Q: A tryptophan stands out on one strand of this site, on the phage tail tube protein TTP from Morganellaceae. The target reads: MAYNIPNGSRVYIANKYGDEIKITSASNAEEVVLMVESATGIAKGDIVHVSSGWKKASGAYRVKAVTEKNITLEGLDTTDKNTFPVGGGAGSLKKVLAWEVMPQVMTLSTEGGE

The starting minibinder reads: SDYDIDFNQIYAQVIDPDGNLVAALPAGGDDDEEPNVSPNALPPPAKVKPGSKPKKISPAQRRELRRRIREWLRR

This is the structural model for those sequences.
């Protein structure tokens, strides 16, 4: 049985982003570190959307740590150099600034279990 | 309009009335792929229970949810 999304669930959609910040390089490490020109405006706990030359690294992450030029992401291990080739982790990131809330009523099942 | 931008960049989370994270749409990727979303990526304006994880929803449910989000954003 597929999980049914309950009536009254809300959908939070990222709808406002901060300025794009260029990622000049990314580490091969158990906790990836993104090197940027300036991490100004990014803080521990922020949600960032990463667009990486490493396809498997693109996505949304919580920021674990920030220095002036380095941003460490939660939950991304880039040690496998077959998946994360050295030099391929450049790209960009942007902070999620706001979420729009869509009230949601969904058809509950693809199986028609009524 | 701004919604002609690549919709594989949409990032969304579904929160039930009790505050549990019950589904997520990854930024980017195929509708049939696992979400590329950190389990700790939580929206700041909502209270979400710590440690909740998205449930697996079917690919059909994921496509329908994405379609509804696109329609909502066009309003």
């Amino acid at each position: 049985m597929a999980y049914n999304i309950p009536n009254g669930s809300r959908v939070y959609i990222a709808n406002k982003y901060g300025d794009e910040i260029k990622i000049t390089s990314a580490s091969n490490a158990e906790e990836v570190v993104l090197m940027v020109e300036s991490a100004t405006g990014i803080a521990k706990g922020d949600i960032v959307h990463v667009s990486s030359g490493w396809k498997k690294a693109s996505g949304a992450y919580r920021v674990k740590a920030v220095t002036e030029k380095n941003i460490t992401l939660e939950g991304l291990d880039t040690t496998d150099k077959n998946t994360f080739p050295v030099g391929g982790g450049a790209g960009s990131l942007k902070k999620v600034l706001a979420w729009e809330v869509m009230p949601q009523v969904m058809t509950l099942s693809t199986e028609g279990g009524e | 309009s701004d919604y002609d931008i690549d919709f594989n960049q949409i990032y969304a989370q579904v929160i039930d009335p009790d505050g549990n994270l019950v589904a997520a749409l990854p930024a980017g990727g195929d509708d049939d792929e696992e979400p590329n979303v950190s389990p700790n990526a939580l929206p700041p304006p909502a209270k979400v229970k710590p440690g909740s994880k998205p449930k697996k929803i079917s690919p059909a449910q994921r496509r329908e949810l994405r379609r509804r989000i696109r329609e909502w954003l066009r309003r």

How does the binder meet that tryptophan and its surroundings?

A: Binder Y11 and prolines 43 to 45 gather around it, at target W99. The binder's first strand pairs with target R10, Y12 and A14, a loop follows target S58 to R62, and a helix covers target V11, I13 and M102. All structures and binding effects here are computed rather than measured.

Q: In the first trial, does the binder's A27G/A46T variant retain less affinity than the start?

A: No, it is predicted to retain about the same, so the start remains the running best. Loop position 27 loses its methyl contact with target H49, and binder N36 loses a hydrogen bond to target S58. Position 46 makes no lasting contact either way.

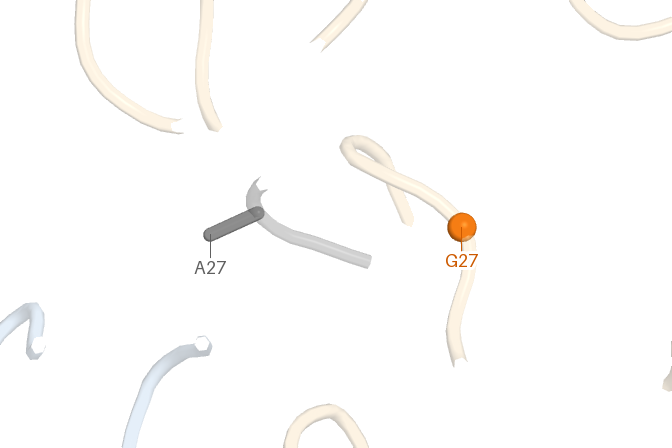
A27G, with the old binder overlaid on the new pose, the old side chain gray and the new orange; target residues, blue elsewhere, are too distant to draw. In every panel, a dashed line is a polar contact in that particular model; the description keeps to bonds found in a majority of the models.

Q: Is binding gained or reduced with R68L?

A: Neither; predicted binding is about level, and the swap is dropped. The helix arginine rests against target M106, whereas leucine only grazes target M102 and L108. A new salt bridge from binder R75 to target E100 may compensate.

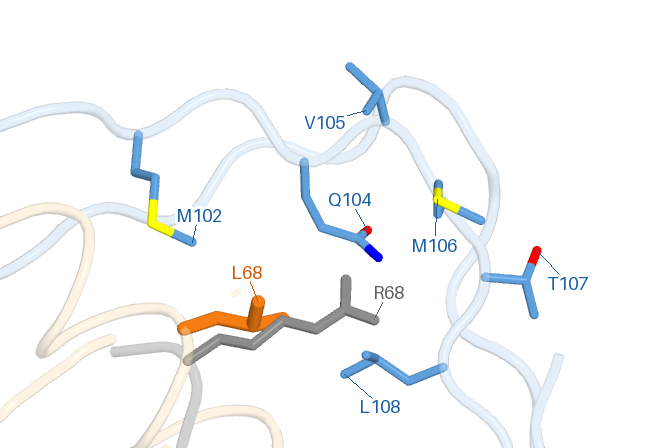
R68L with target M102, M106, L108 and their neighbours.

Q: Is D16H/N40L/P43E likely to harm binding?

A: Yes, likely harmful, and it is discarded. Among these loop residues, D16 skims target P6 and S9, N40 hydrogen-bonds to target R62 and E74, and P43 lies against target Y12 and W99. Glutamate may suit that aromatic patch poorly, but the variant cannot be placed reliably, so the cause is uncertain.

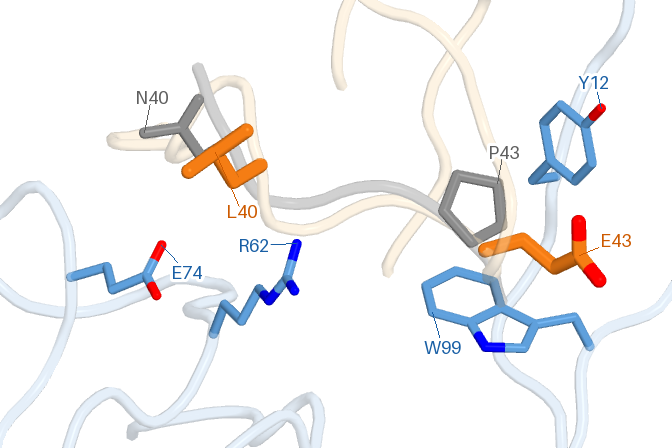
N40L and P43E with target Y12, R62, E74 and W99.

Q: Would A27F/V37A/K55Q tighten or loosen the grip on the target?

A: Neither, likely, so these loop swaps are left behind. F27 does not keep alanine's contact with target H49, A37 loses a faint touch on target A60, and Q55 meets target Y3 as lysine does.

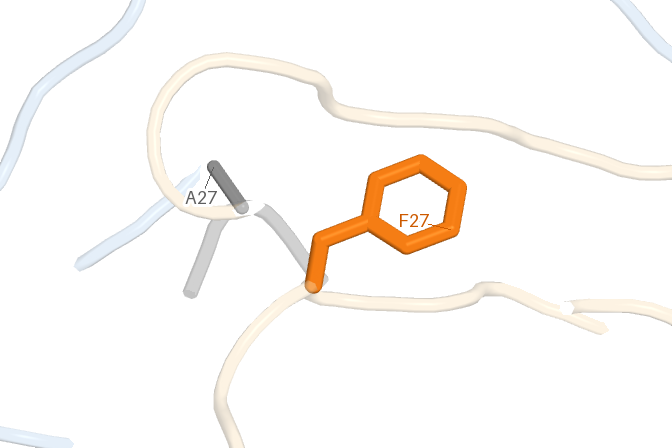
A27F, with the old binder overlaid on the new pose and no target residue near enough to draw.

Q: Were the binder to carry A27P/L42I/A60L, how would it fare?

A: Likely on par with the running best, which stays. In the loops, P27 preserves the contact with target H49, and I42 brushes target I47 just as leucine does. Binder helix position 60 loses only a marginal contact with target T110.

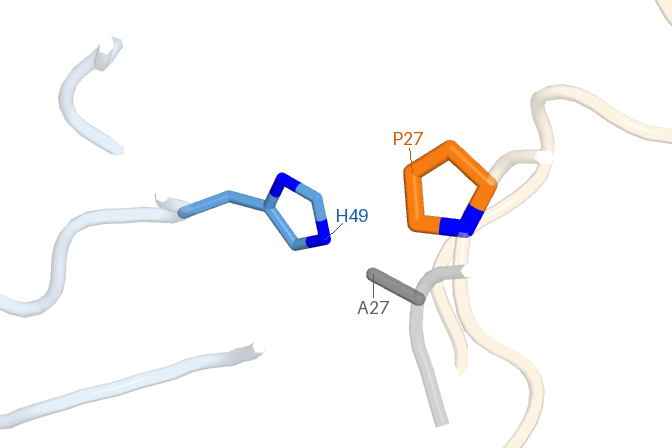
A27P beside target H49.

Q: Does the P26R variant retain less affinity than the running best?

A: No, it is predicted to hold more, and becomes the running best. Neither residue at this second-strand position steadily touches the target. Binder N36 gains a backbone hydrogen bond with target S58, while binder Y11 loses its packing on target A14, A60 and W99. Replacing proline may relax the strand, an indirect effect.

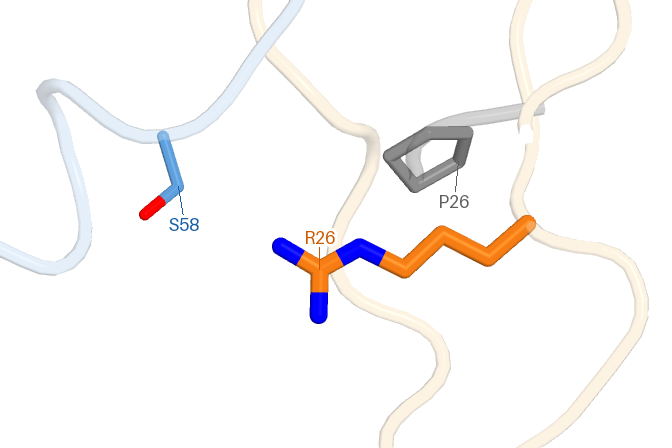
P26R and target S58, with the old binder overlaid on the new pose.

Q: Is binding gained or reduced with V37K?

A: Reduced, by prediction, so valine stays. It makes only light contact with target A60, but with lysine that disappears, as does the backbone pairing of binder N36 and S38 along target S58 to A60. Alanine is tolerated here in an earlier combination, suggesting that lysine's length or charge disturbs the loop.

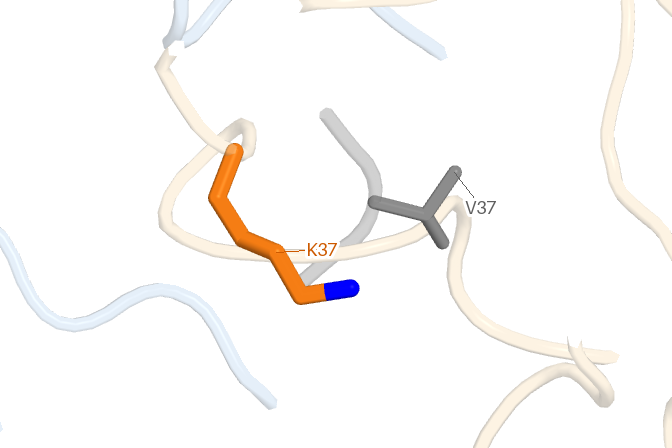
V37K, with the old binder overlaid on the new pose and no target residue within drawing range.

Q: Is R26K/N36Q/L65Y likely to harm binding?

A: No, likely neutral, and it is not kept. K26, like arginine, has no stable contact. Q36 keeps the backbone bonds to target S58 and A60 but leaves target Y61. In the helix, Y65 stays on target I5 and trades target L108 for V11 and V105.

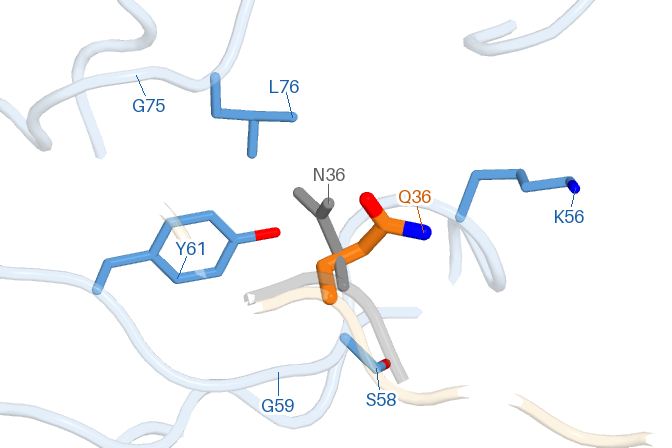
N36Q with target K56, S58, G59, Y61, G75 and L76.

Q: Would P45N/S58D tighten or loosen the grip?

A: Likely tighten it, and both loop swaps carry forward. Unlike serine, D58 pairs its backbone with target Y3, and binder K56 joins in. Binder Q61 shifts its hydrogen bonding from target Y3 and L108 to I5. Position 45 only skims the target before and after, so the gain may lie along the target's N-terminus, though neither swap is isolated.

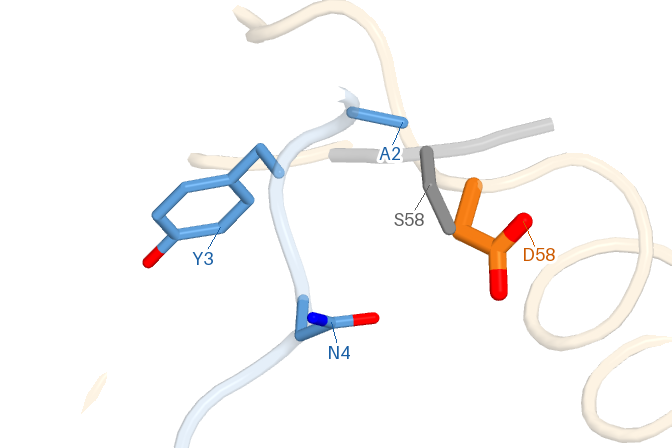
S58D beside target A2, Y3 and N4.

Q: Were the binder to carry D58F, how would it fare?

A: Likely on par with the running best, so aspartate stays. The ring lies against target A2, Y3, N4 and T110, but the backbone bond to target Y3 goes. Added packing may balance the lost pairing.

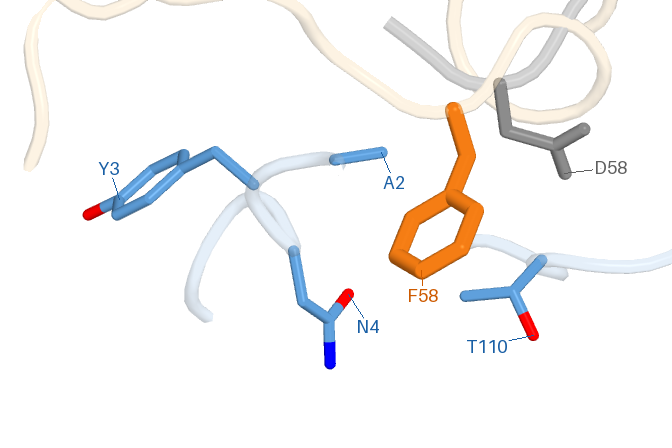
D58F with target A2, Y3, N4 and T110.

Q: Does the Q9Y/S38M/N40T variant retain less affinity?

A: Yes, it is predicted to retain less, and is set aside. In the loops, Y9 adds contacts with target E20, H49, S51, S92 and K94, and M38 adds packing against target Y61 and G75. T40 stays on target R62 but lacks the hydrogen bond to target E74. These mostly richer contacts do not explain the decline.

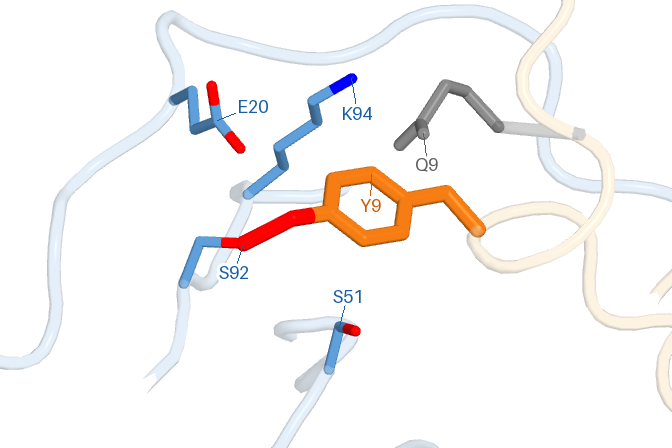
Q9Y with target E20, S51, S92 and K94.

Q: Is binding gained or reduced with N40E?

A: Neither; it is modelled as about unchanged, and the running best stands. Glutamate still leans on target R62, but puts a negative charge near target E74 where asparagine offers a hydrogen bond. The neighbouring arginine may offset that repulsion.

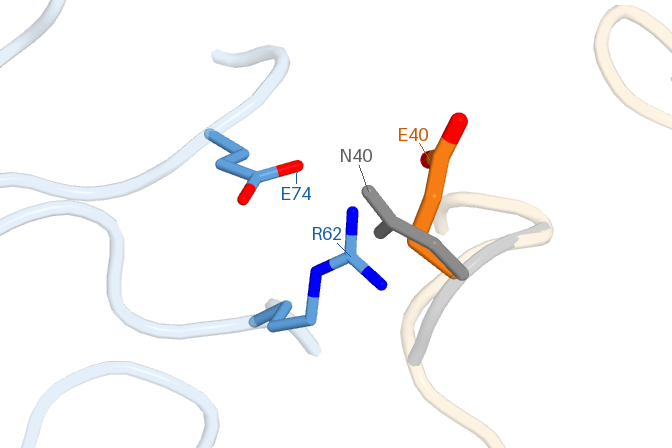
N40E with target R62 and E74.

Q: Is P35T/N40E/L42Y likely to harm binding?

A: No, likely beneficial, and this becomes the running best. Along the loop, T35 settles against target G59, which proline only grazes, and E40 forms a salt bridge with target R62. Y42 gives up leucine's contact with target Y12, which binder N45 now covers. Since N40E alone is neutral, the gain probably needs at least one of its companions.

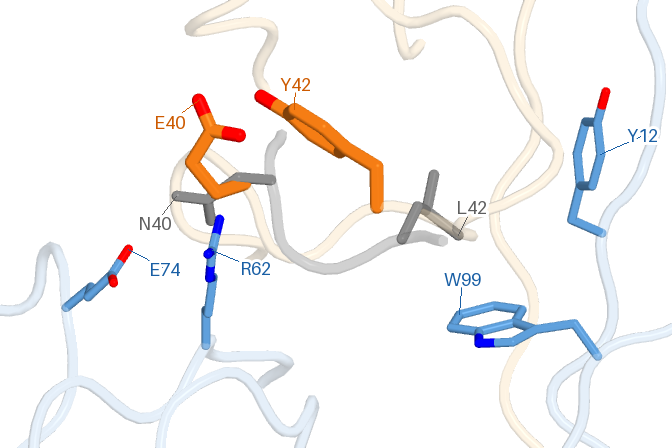
N40E and L42Y with target Y12, R62, E74 and W99.

Q: Would Q9F tighten or loosen the grip?

A: Likely loosen it, so glutamine stays. Phenylalanine rests on target S51 and K94, and its backbone bonds to target Y17, but hydrogen bonding to target K94 is lost. So is the salt bridge from binder E40 to target R62. A nonpolar ring seems a poor substitute for an amide on this polar patch.

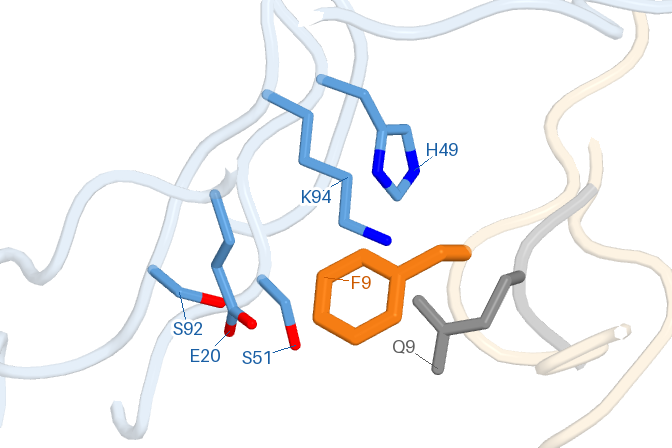
Q9F with target E20, H49, S51, S92 and K94.

Q: Were the binder to carry N8D/D31P/N45G, how would it fare?

A: Likely better than the running best, which it replaces. Loop positions 8 and 31 have no lasting contact before or after, and G45 lets go of target Y12. Binder Y11 regains target A14, A60 and W99, although binder E40 loses its salt bridge. Altered loop shape may help seat that tyrosine, but no single swap can be credited.

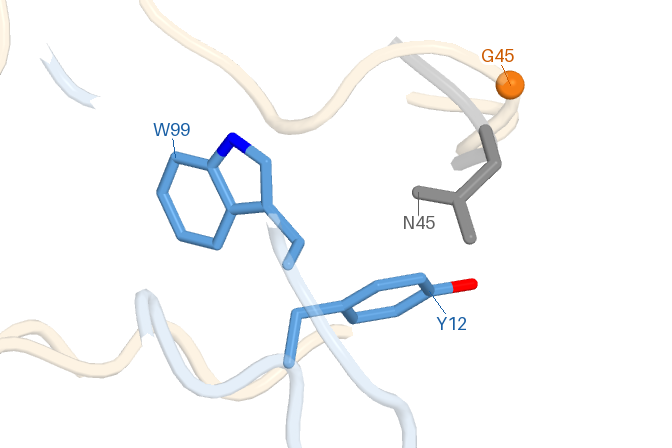
N45G with target Y12 and W99.

Q: Does the D58A variant retain less affinity?

A: No, it is expected to retain about the same, and is not adopted. Alanine loses the backbone bond to target Y3 and merely brushes target A2. New hydrogen bonds, from binder D16 to target Y3 and binder R68 to target M106, may make up the difference.

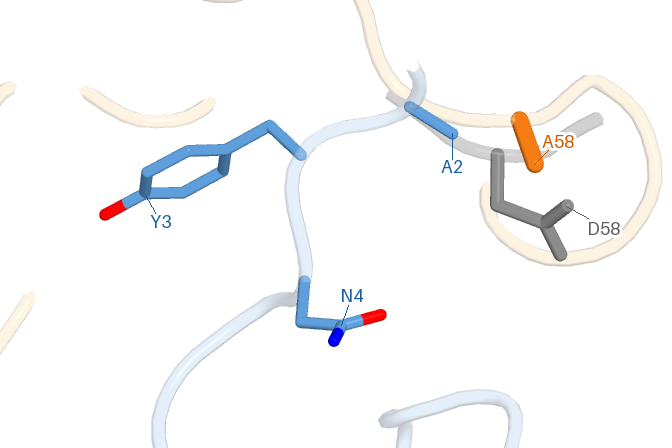
D58A beside target A2, Y3 and N4.

Q: Is binding gained or reduced with T35R?

A: Reduced in the prediction, so threonine stays. Its light contacts with target H49, S58 and G59 vanish, along with the salt bridges from binder E34 to target K56 and binder R75 to target E100. A long, positive side chain may distract the neighbouring binder E34 from its partner.

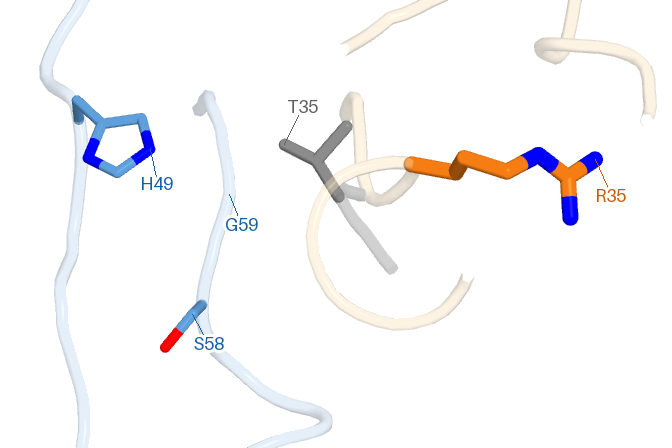
T35R with target H49, S58 and G59.

Q: Is A12W/E40M/I69V likely to harm binding?

A: Yes, likely very harmful, and it is rejected. On the first strand, W12 reaches target V11 as well as I13, while helix position 69 keeps target I13 but trades V11 for M102. M40 still lies on target R62. Binder Q9 loses its hydrogen bonds, and binder E34 its salt bridge. Tryptophan may crowd the patch shared by strand and helix, though this trial cannot separate the swaps.

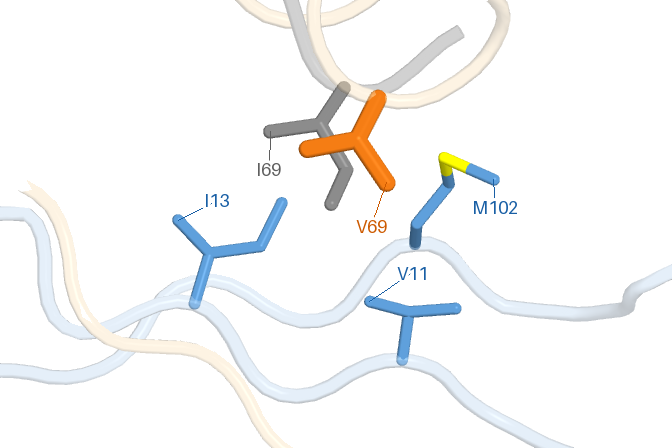
I69V with target V11, I13 and M102.

Q: Which design is best overall?

A: The one carrying N8D/P26R/D31P/P35T/N40E/L42Y/P45G/S58D. It is predicted to bind far better than the start, with a confidently modelled interface. It reads: SDYDIDFDQIYAQVIDPDGNLVAALRAGGDPDEETNVSPEAYPPGAKVKPGSKPKKIDPAQRRELRRRIREWLRR

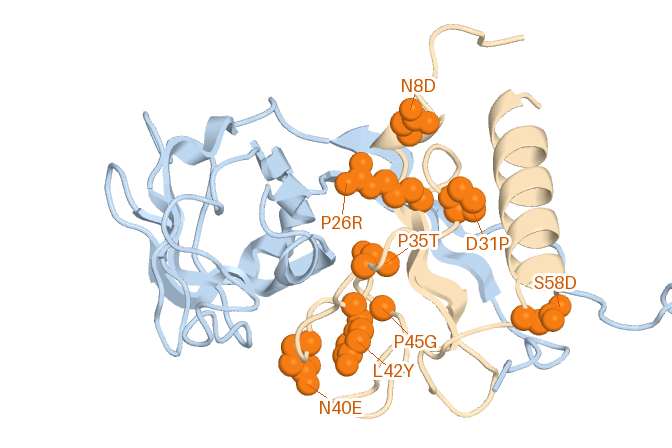
The final complex, with the target pale blue, the binder pale orange and side chains that differ from the start as orange spheres.

Q: What does this target want from a binder?

A: The predictions favor backbone pairing: binder Y11, Q13 and I15 with target A14, Y12 and R10; binder N36 and S38 along target S58 to A60; and binder K56 and D58 with target Y3. Position 58 is forgiving, as phenylalanine and alanine fare about as well.

They also favor nonpolar cover around that pairing. Binder Y11, P43 and P44 set their rings against target W99, while the binder's small A12 and larger L65, I69 and W72 cover target V11, I13, M102 and M106. On the polar surfaces, the favored design has binder Q9 hydrogen-bonding to target K94 and binder R26 to target S51, with binder E34 and R75 matching the charges of target K56 and E100. Binder position 40 accepts asparagine or glutamate beside target R62.

The predictions disfavor an aromatic ring at binder position 9, arginine at 35, lysine at 37 and a return to proline at 26. Bulk at 12 and charge at 43 are also suspect, though that evidence comes only from combined swaps.